# Reading an antibody interface with a DUF600 family protein

Our target is a DUF600 family protein from Gammaproteobacteria: MENIDTLYLSIARNIINNTSSSWDSAEINAEVFDGTVKLKGGYHCNNIFTTFKFRHFDRKIISDFESIHLITTENLDNNWNRAKFTLEPSGDFNMEFEWDQELADEIERLNNE

Our starting binder is an antibody Fv: VH: QVQLQESGPGLVKPSETLSLTCTVSGFSSQLQLDHWVRQAPGKGLEWLGVIFPTGSTKYNTPFTSRLTISVDTSKNQFSLKLSSVTAADTAVYYCARSLLREGMHWGQGTLVTVSS VL: EIVLTQSPDFQSVTPKEKVTITCRASQSVRNDFHWYQQKPDQSPKLLIKHATTLVSGIPSRFSGSGSGTDFTLTINSLEAEDAATYYCQQDYDFPDTFGQGTKLEIK

Backbone model:
């Protein structure tokens, strides 16, 4: 298992390989549930937002978010099903985790059908 | 515009601990990597290890039992301790910084001689 | 551990000639690959990042090519000041590794 700092670095490298040469900020929003990772996101350049084409990302991005989920929820006291990763060209980043109860309820409902 | 400078003793006795500090000026970032690399006289470059701003480290396998890298982000400094040195540890020691693995920017290097 | 093998180990070259240095990785490093110049009694200096990107301030006679496992540094019209040892480096996977170096001398 990679440590979390190498996972953040891996996500950031994947982002910069998919931005223009001049960009201002980038974000990835992940939903992580039942072994599934769904991604949305893009980057800003001169006040224009361009969505990512995730088929162009290294597929490691999926296992990166899965590994982060495993590491950060190991104790079950701090579960989450949404993550937002934001990155600046300077290399500064932020990762926010959120529990979305509506998402959790919908997944539970679908699993009992 | 990042600049790095190594400091510490140039002579260390066998079996003792080699200790160096790197002072960095200029750019810093949450995804910076701070490296130690050495070069024995007439030899190539040998990567020793790296530290993240969080204090997480990765060491080259031969050094895992002897090497400690530490960081003080408030001073923009990081350090190396290599224990139980022998003559084989005589080298020029470089500190370096990379951002997002975009290549290294190097300090000037400092020669450390291990001798009685 | 990813091994980088440079060729040649040593080359003596006439000024103004084209110089080619190669580096082969033991497994793919994609473009996480860099070239450094080290002059006598100096620290290494970054020349080329990400296999092909010339670093600001480096003369345009330097260029890099390749991806994956096979990489080339080219110096077009060698200058006397280019006498140095050149190293390739990968940072795709820890530990970072360097090639053994290529020493260029001027005839």
């Amino acid at each position: 298992m990679e440590n979390i700092d190498t996972l953040y670095l891996s996500i950031a490298r994947n982002i910069i390989n998919n931005t223009s040469s001049s960009w201002d900020s980038a974000e990835i929003n992940a939903e992580v549930f039942d072994g599934t990772v769904k991604l949305k996101g893009g980057y800003h350049c001169n006040n224009i937002f361009t969505t990512f084409k995730f088929r162009h990302f290294d597929r490691k991005i999926i296992s990166d978010f899965e590994s982060i989920h495993l590491i950060t929820t190991e104790n079950l006291d701090n579960n989450w099903n949404r993550a937002k990763f934001t990155l600046e060209p300077s290399g500064d980043f932020n990762m926010e985790f959120e529990w979305d109860q509506e998402l959790a309820d919908e997944i539970e409902r679908l699993n009992n059908e | 515009q990042v600049q790095l400078q190594e400091s510490g003793p140039g002579l260390v006795k066998p079996s003792e601990t080699l200790s160096l500090t790197c002072t960095v000026s200029g750019f810093s970032s949450q995804l910076q990597l701070d490296h130690w690399v050495r070069q024995a006289p007439g030899k190539g470059l040998e990567w020793l290890g790296v530290i993240f701003p969080t204090g997480s480290t990765k060491y080259n396998t031969p050094f895992t039992s002897r090497l400690t890298i530490s960081v003080d982000t408030s001073k923009n400094q990081f350090s190396l301790k290599l224990s139980s040195v022998t003559a084989a540890d005589t080298a020029v020691y470089y500190c370096a910084r990379s951002l997002l693995r975009e290549g290294m920017h190097w300090g000037q290097g400092t020669l450390v001689t291990v001798s009685s | 551990e990813i091994v980088l093998t440079q060729s040649p180990d040593f080359q003596s070259v006439t000024p103004k000639e084209k110089v080619t240095i190669t580096c082969r990785a033991s497994q793919s490093v994609r473009n996480d690959f860099h070239w450094y110049q080290q002059k006598p009694d100096q620290s290494p200096k970054l020349l080329i990042k990400h296999a092909t990107t010339l670093v600001s301030g480096i003369p345009s006679r330097f260029s890099g090519s390749g991806s994956g496992t096979d990489f080339t540094l080219t110096i077009n019209s060698l200058e006397a000041e280019d006498a140095a040892t050149y190293y390739c480096q990968q940072d795709y996977d820890f530990p970072d590794t360097f090639g053994q170096g290529t020493k260029l001398e001027i005839k």

Let's look at the site. The heavy chain covers the target's helical residues Asp5, Leu9 and Arg13, along with the stretch from Ser90 to Phe93, while the light chain reaches target Arg13 and Asp58. Numbering runs sequentially along each chain.

Every structure and binding effect here is computed, not measured. We build each design on the best one so far, which we call the template.

## 1. Heavy-chain Ser56 to His

We begin in CDR-H2, where this serine rests against target Asp5 and hydrogen-bonds to it. The binder bearing histidine is predicted to stick far worse than the template. It has no reliable pose, but the ring may be too bulky to replace a small hydroxyl. We keep serine.

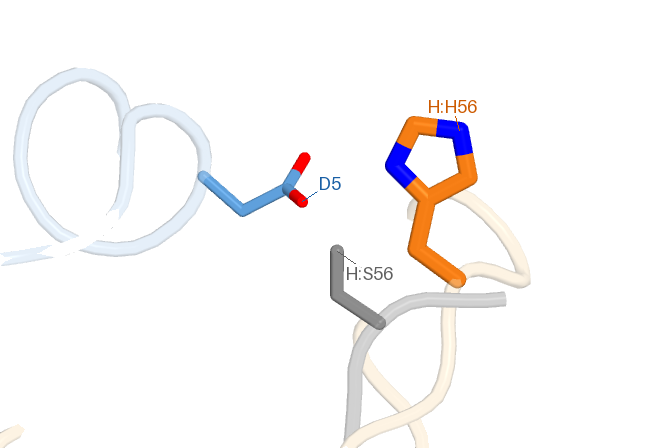
Heavy-chain Ser56 to His, with the old side chain gray, the new one orange and target Asp5 blue. Only one of the repeated predictions is pictured each time, with dashes for its possible hydrogen bonds; some don't hold up in repeat predictions, and the text doesn't count them.

## 2. Heavy-chain Leu33 to Arg

This CDR-H1 leucine lies against target Leu9. With arginine, predicted association is strongly disfavored relative to the template. The pose is uncertain, though placing a charge against a hydrophobic side chain is plausibly costly. Leucine stays.

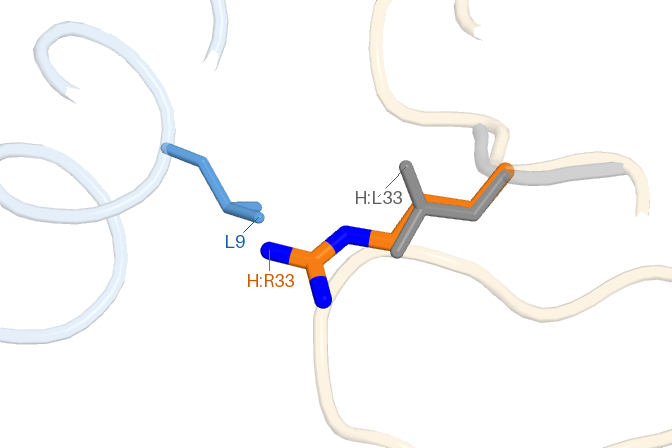
Heavy-chain Leu33 to Arg, laid onto the earlier pose beside target Leu9.

## 3. Heavy-chain Ser56 to Asn

Back to the serine that bonds to target Asp5. The computed effect of asparagine on binding is very unfavorable. No dependable pose emerges. Asparagine can donate hydrogen bonds too, so reach and geometry may matter beyond polarity. The template stands.

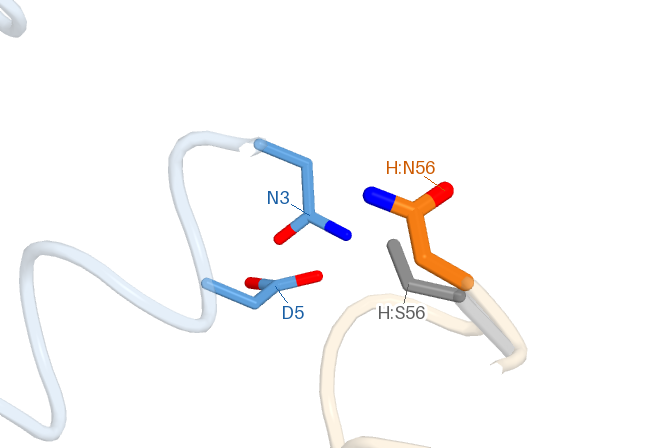
Heavy-chain Ser56 to Asn, laid onto the earlier pose near target Asn3 and Asp5.

## 4. Light-chain Arg30 to Ser

Over in CDR-L1, this arginine forms a salt bridge with target Asp58. The model suggests that serine greatly loosens binding versus the template. We cannot trust the new pose, but a short, neutral side chain cannot supply that bridge, which is the likely cost. We keep arginine.

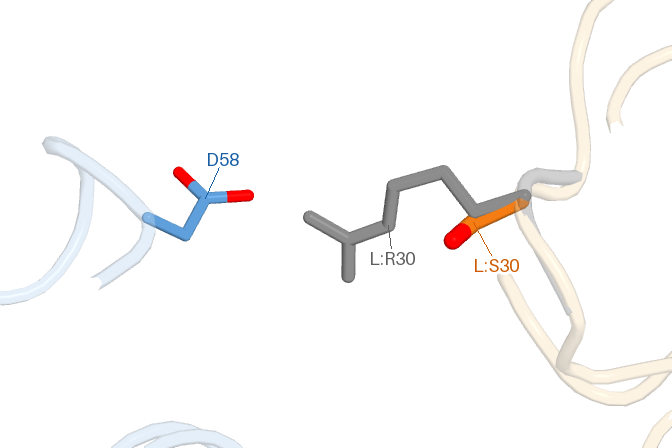
Light-chain Arg30 to Ser, laid onto the earlier pose with target Asp58.

## 5. Heavy-chain Thr54 to Leu

This CDR-H2 threonine also touches target Asp5 and hydrogen-bonds to it. The leucine variant is predicted to engage the target far less strongly than the template. Leucine still meets the aspartate, but without the bond, probably covering a charge while offering it no partner. Threonine stays.

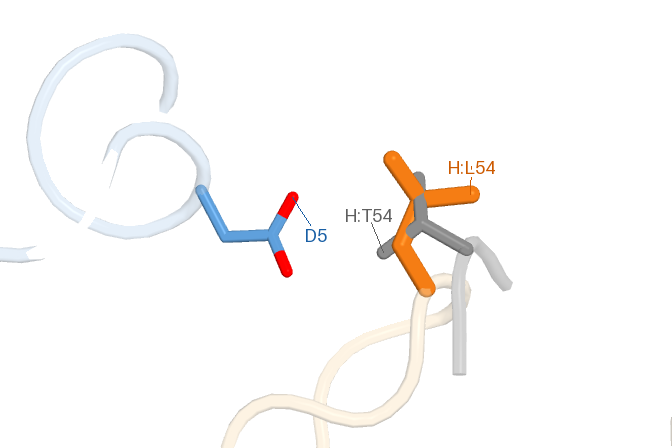
Heavy-chain Thr54 to Leu beside target Asp5.

## 6. Heavy-chain Ser56 to Arg

What about a positive charge in place of the serine bonded to target Asp5? By prediction, this variant may well bind far less tightly than the template. Its placement is unresolved. Opposite charges attract, but arginine is perhaps too long for such a close approach. We keep serine.

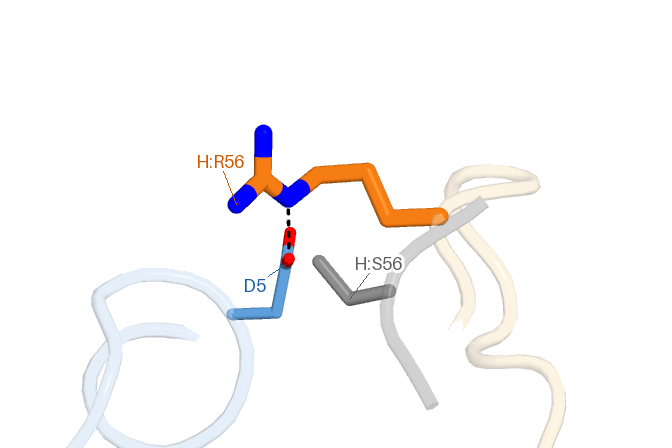
Heavy-chain Ser56 to Arg near target Asp5.

## 7. Heavy-chain Phe27 to Tyr

This swap adds a hydroxyl to a CDR-H1 ring that leans on target Ser90. The binder bearing tyrosine is expected to stick far worse than the template.

Tyrosine makes no lasting target contact. Heavy-chain Ser29 also loses its bond to the backbone of target Gly91, and light-chain Arg30 loses its salt bridge. The hydroxyl may shift how the whole binder sits, and phenylalanine stays.

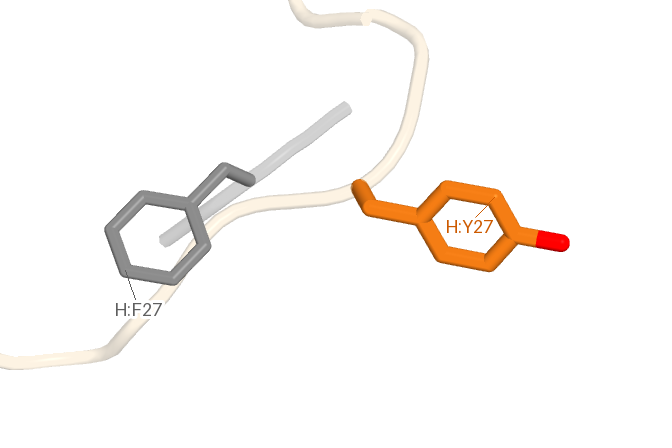
Heavy-chain Phe27 to Tyr, with the old binder laid onto the new pose and no target residue close enough to draw.

## 8. Heavy-chain Phe52 to Asp

This CDR-H2 ring spans target Asp5, Thr6 and Leu9. With aspartate, modeled association is heavily disfavored relative to the template. There is no convincing pose, but we probably lose hydrophobic cover while bringing like charges together. The ring stays.

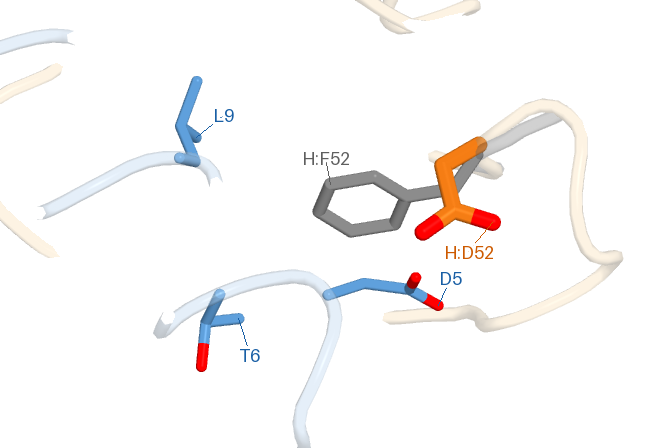
Heavy-chain Phe52 to Asp, laid onto the earlier pose by target Asp5, Thr6 and Leu9.

## 9. Heavy-chain Leu99 to Ile

Now to CDR-H3, where this leucine sits against target Ser90. The predicted effect of isoleucine on binding is favorable.

Isoleucine only grazes target Ser90 and Gly91, but heavy-chain Leu31 gains a backbone-to-backbone hydrogen bond with that glycine. Moving the side chain's branch point may let the neighboring loop settle closer. This design becomes the template.

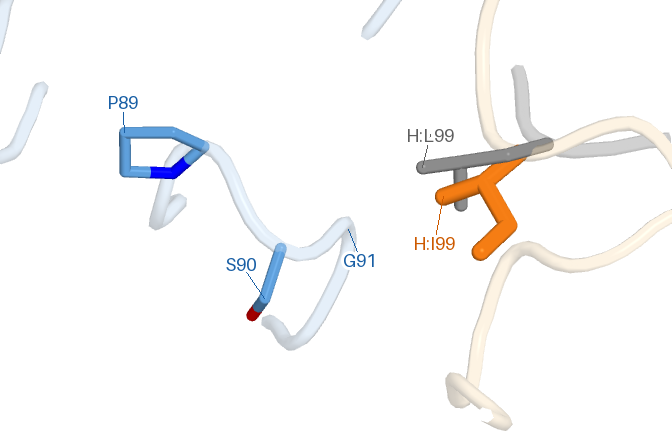
Heavy-chain Leu99 to Ile near target Pro89, Ser90 and Gly91.

## 10. Heavy-chain Leu31 to Tyr

Besides making that backbone bond, this CDR-H1 leucine nestles among target Tyr8, Leu9, Gly91 and Phe93. The model suggests that tyrosine sharply loosens binding versus the template. The pose is unreliable, so crowding by the larger ring is only an inference. We keep leucine.

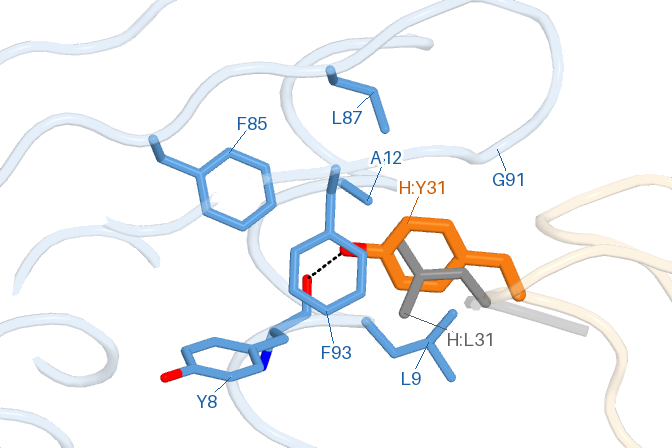
Heavy-chain Leu31 to Tyr among target residues including Tyr8, Leu9, Gly91 and Phe93.

## 11. Heavy-chain Phe52 to Leu and light-chain Tyr92 to Val

Here we swap both the ring covering target Asp5, Thr6 and Leu9 and a CDR-L3 tyrosine that hydrogen-bonds to target Asp58. This variant is predicted to engage the target less strongly than the template.

Leucine reaches only target Asp5, and valine has no stable partner. Among other shifts, heavy-chain Arg101 loses its bond to target Asn17 and approaches the like charge of target Arg13. Either swap could be responsible, and we carry neither forward.

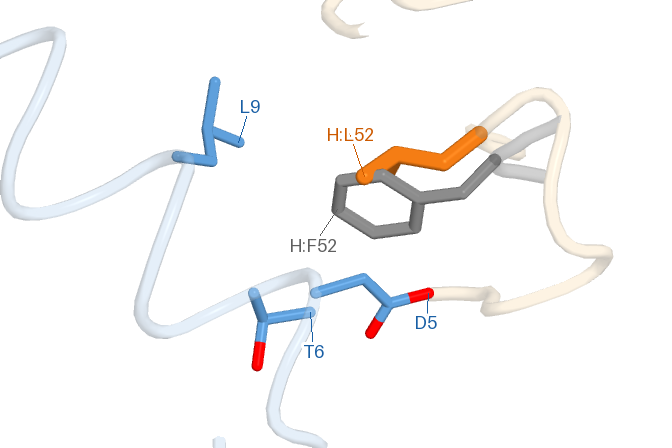
Heavy-chain Phe52 to Leu with target Asp5, Thr6 and Leu9.

## 12. Heavy-chain Arg101 to Gly

This CDR-H3 arginine lies along target Arg13 and Ile16 and hydrogen-bonds to target Asn17. Taken alone, the glycine variant may well bind more tightly than the template, the prediction says.

Glycine hardly reaches the target, but other residues gain contacts. Heavy-chain Leu100 meets target Leu87, while target Asn17 gains a contact with light-chain Arg30 and a bond with the backbone of light-chain Asn31. Removing a bulky positive charge beside target Arg13 probably allows a closer fit. This is our new template.

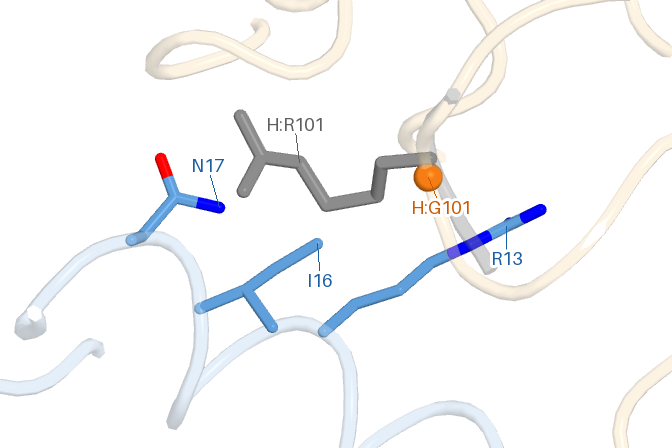
Heavy-chain Arg101 to Gly near target Arg13, Ile16 and Asn17.

## 13. Heavy-chain Leu31 to Tyr

We revisit this swap on the updated template, where leucine still touches target Tyr8, Leu9, Gly91 and Phe93. Its computed effect on binding is unfavorable.

Tyrosine loses the contact with target Tyr8 and the backbone bond to target Gly91. Heavy-chain Ser29 loses its bond to that glycine too, and heavy-chain Leu100 its backbone bond to target Arg13. The ring seems to displace its neighbors, and leucine stays.

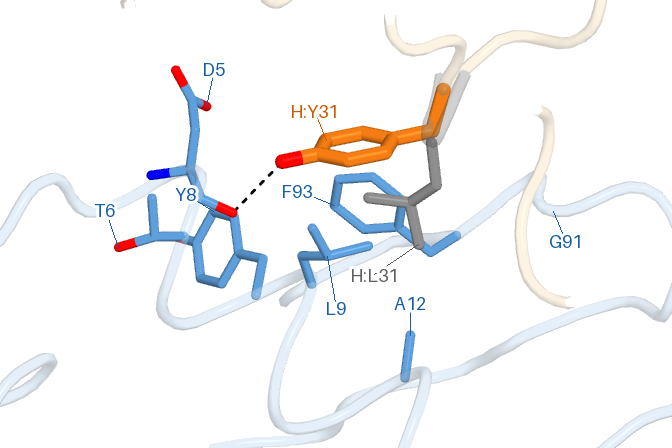
Heavy-chain Leu31 to Tyr with target residues including Tyr8, Leu9, Gly91 and Phe93.

## 14. Heavy-chain Phe52 to Val

Now valine replaces the ring lying across target Asp5, Thr6 and Leu9. The binder bearing it is predicted to stick far worse than the template.

Valine touches only the aspartate. Heavy-chain Leu31 also lets go of target Tyr8 and Leu9, and heavy-chain Leu100 loses its bond to target Arg13. A broad ring apparently supports the packing around it, and we keep phenylalanine.

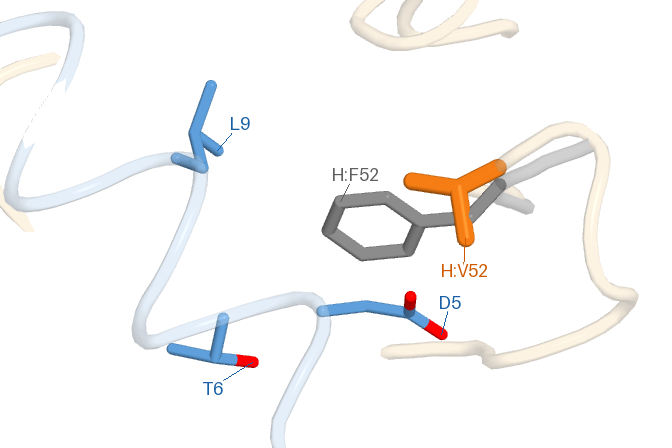
Heavy-chain Phe52 to Val beside target Asp5, Thr6 and Leu9.

## 15. Heavy-chain Ser56 to Gly

Suppose we remove the serine side chain that bonds to target Asp5. With glycine, predicted association is disfavored relative to the template.

Glycine merely brushes target Asn3 and Asp5. Heavy-chain Leu100 loses its bond to target Arg13, and light-chain His50 its contact with target Asn17. Small size alone seems insufficient without the hydroxyl. Serine stays.

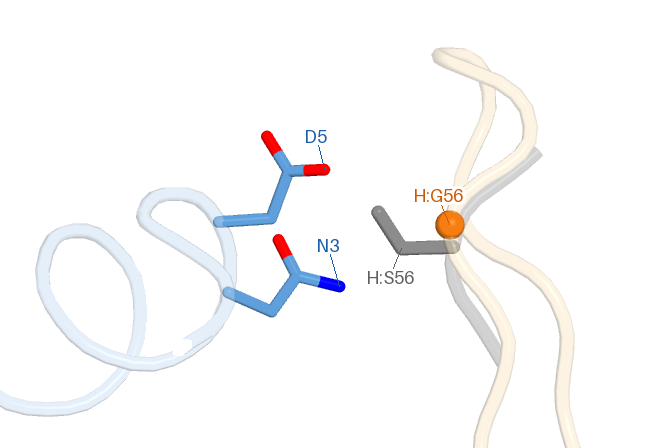
Heavy-chain Ser56 to Gly near target Asn3 and Asp5.

## 16. Heavy-chain Pro53 to Ala and light-chain Asn31 to Arg

The CDR-H2 proline has no persistent target contact, while the CDR-L1 asparagine bonds through its backbone to target Asn17. The modeled complex suggests that these swaps together tighten binding versus the template.

Alanine likewise has no regular partner, and arginine keeps the same backbone bond. The contacts don't explain the gain, and we cannot credit either swap alone. We carry both forward.

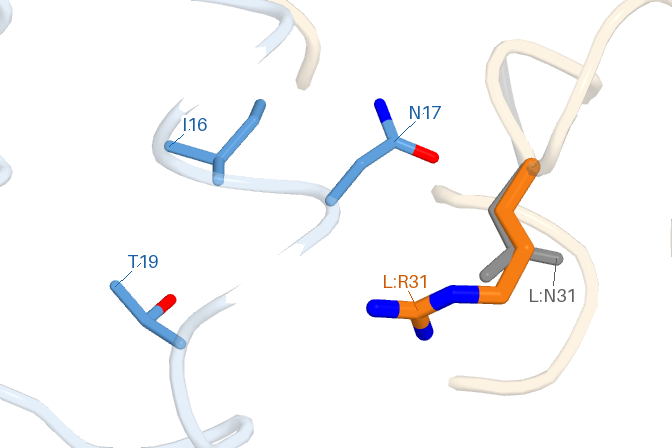
Light-chain Asn31 to Arg near target Ile16, Asn17 and Thr19.

## What this target wants

Design 16 is our best overall, predicted to bind far better than the start. It carries heavy-chain Pro53 to Ala, Leu99 to Ile and Arg101 to Gly, plus light-chain Asn31 to Arg.

Here is its sequence: VH: QVQLQESGPGLVKPSETLSLTCTVSGFSSQLQLDHWVRQAPGKGLEWLGVIFATGSTKYNTPFTSRLTISVDTSKNQFSLKLSSVTAADTAVYYCARSILGEGMHWGQGTLVTVSS VL: EIVLTQSPDFQSVTPKEKVTITCRASQSVRRDFHWYQQKPDQSPKLLIKHATTLVSGIPSRFSGSGSGTDFTLTINSLEAEDAATYYCQQDYDFPDTFGQGTKLEIK

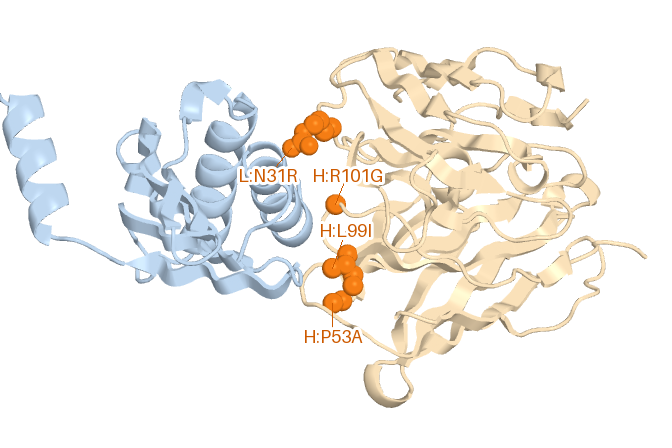
The whole final complex, with the target pale blue, the binder pale orange and side chains that differ from the start as orange spheres.

So what do the predictions favor? Around target Asp5, they favor small hydroxyl donors, heavy-chain Thr54 and Ser56. Around target Leu9, they favor hydrophobic side chains of matching shape: heavy-chain Leu31, Leu33 and the broad ring of Phe52. Along target Ser90 to Phe93, they favor the plain ring of heavy-chain Phe27 and hydrogen bonds to the target's backbone from CDR-H1.

In CDR-H3, heavy-chain Leu100 does the packing, with Ile99 and Gly101 apparently leaving it room. The light chain supplies polar partners: Arg30 and Tyr92 for target Asp58, Asp91 for target Arg13, and Asp32 and the backbone of Arg31 for target Asn17.

The predictions warn against losing the hydroxyls at target Asp5 or the salt bridge to target Asp58, putting charge against target Leu9, and crowding target Arg13 with another arginine. They also discourage enlarging heavy-chain Leu31 to tyrosine or shrinking heavy-chain Phe52.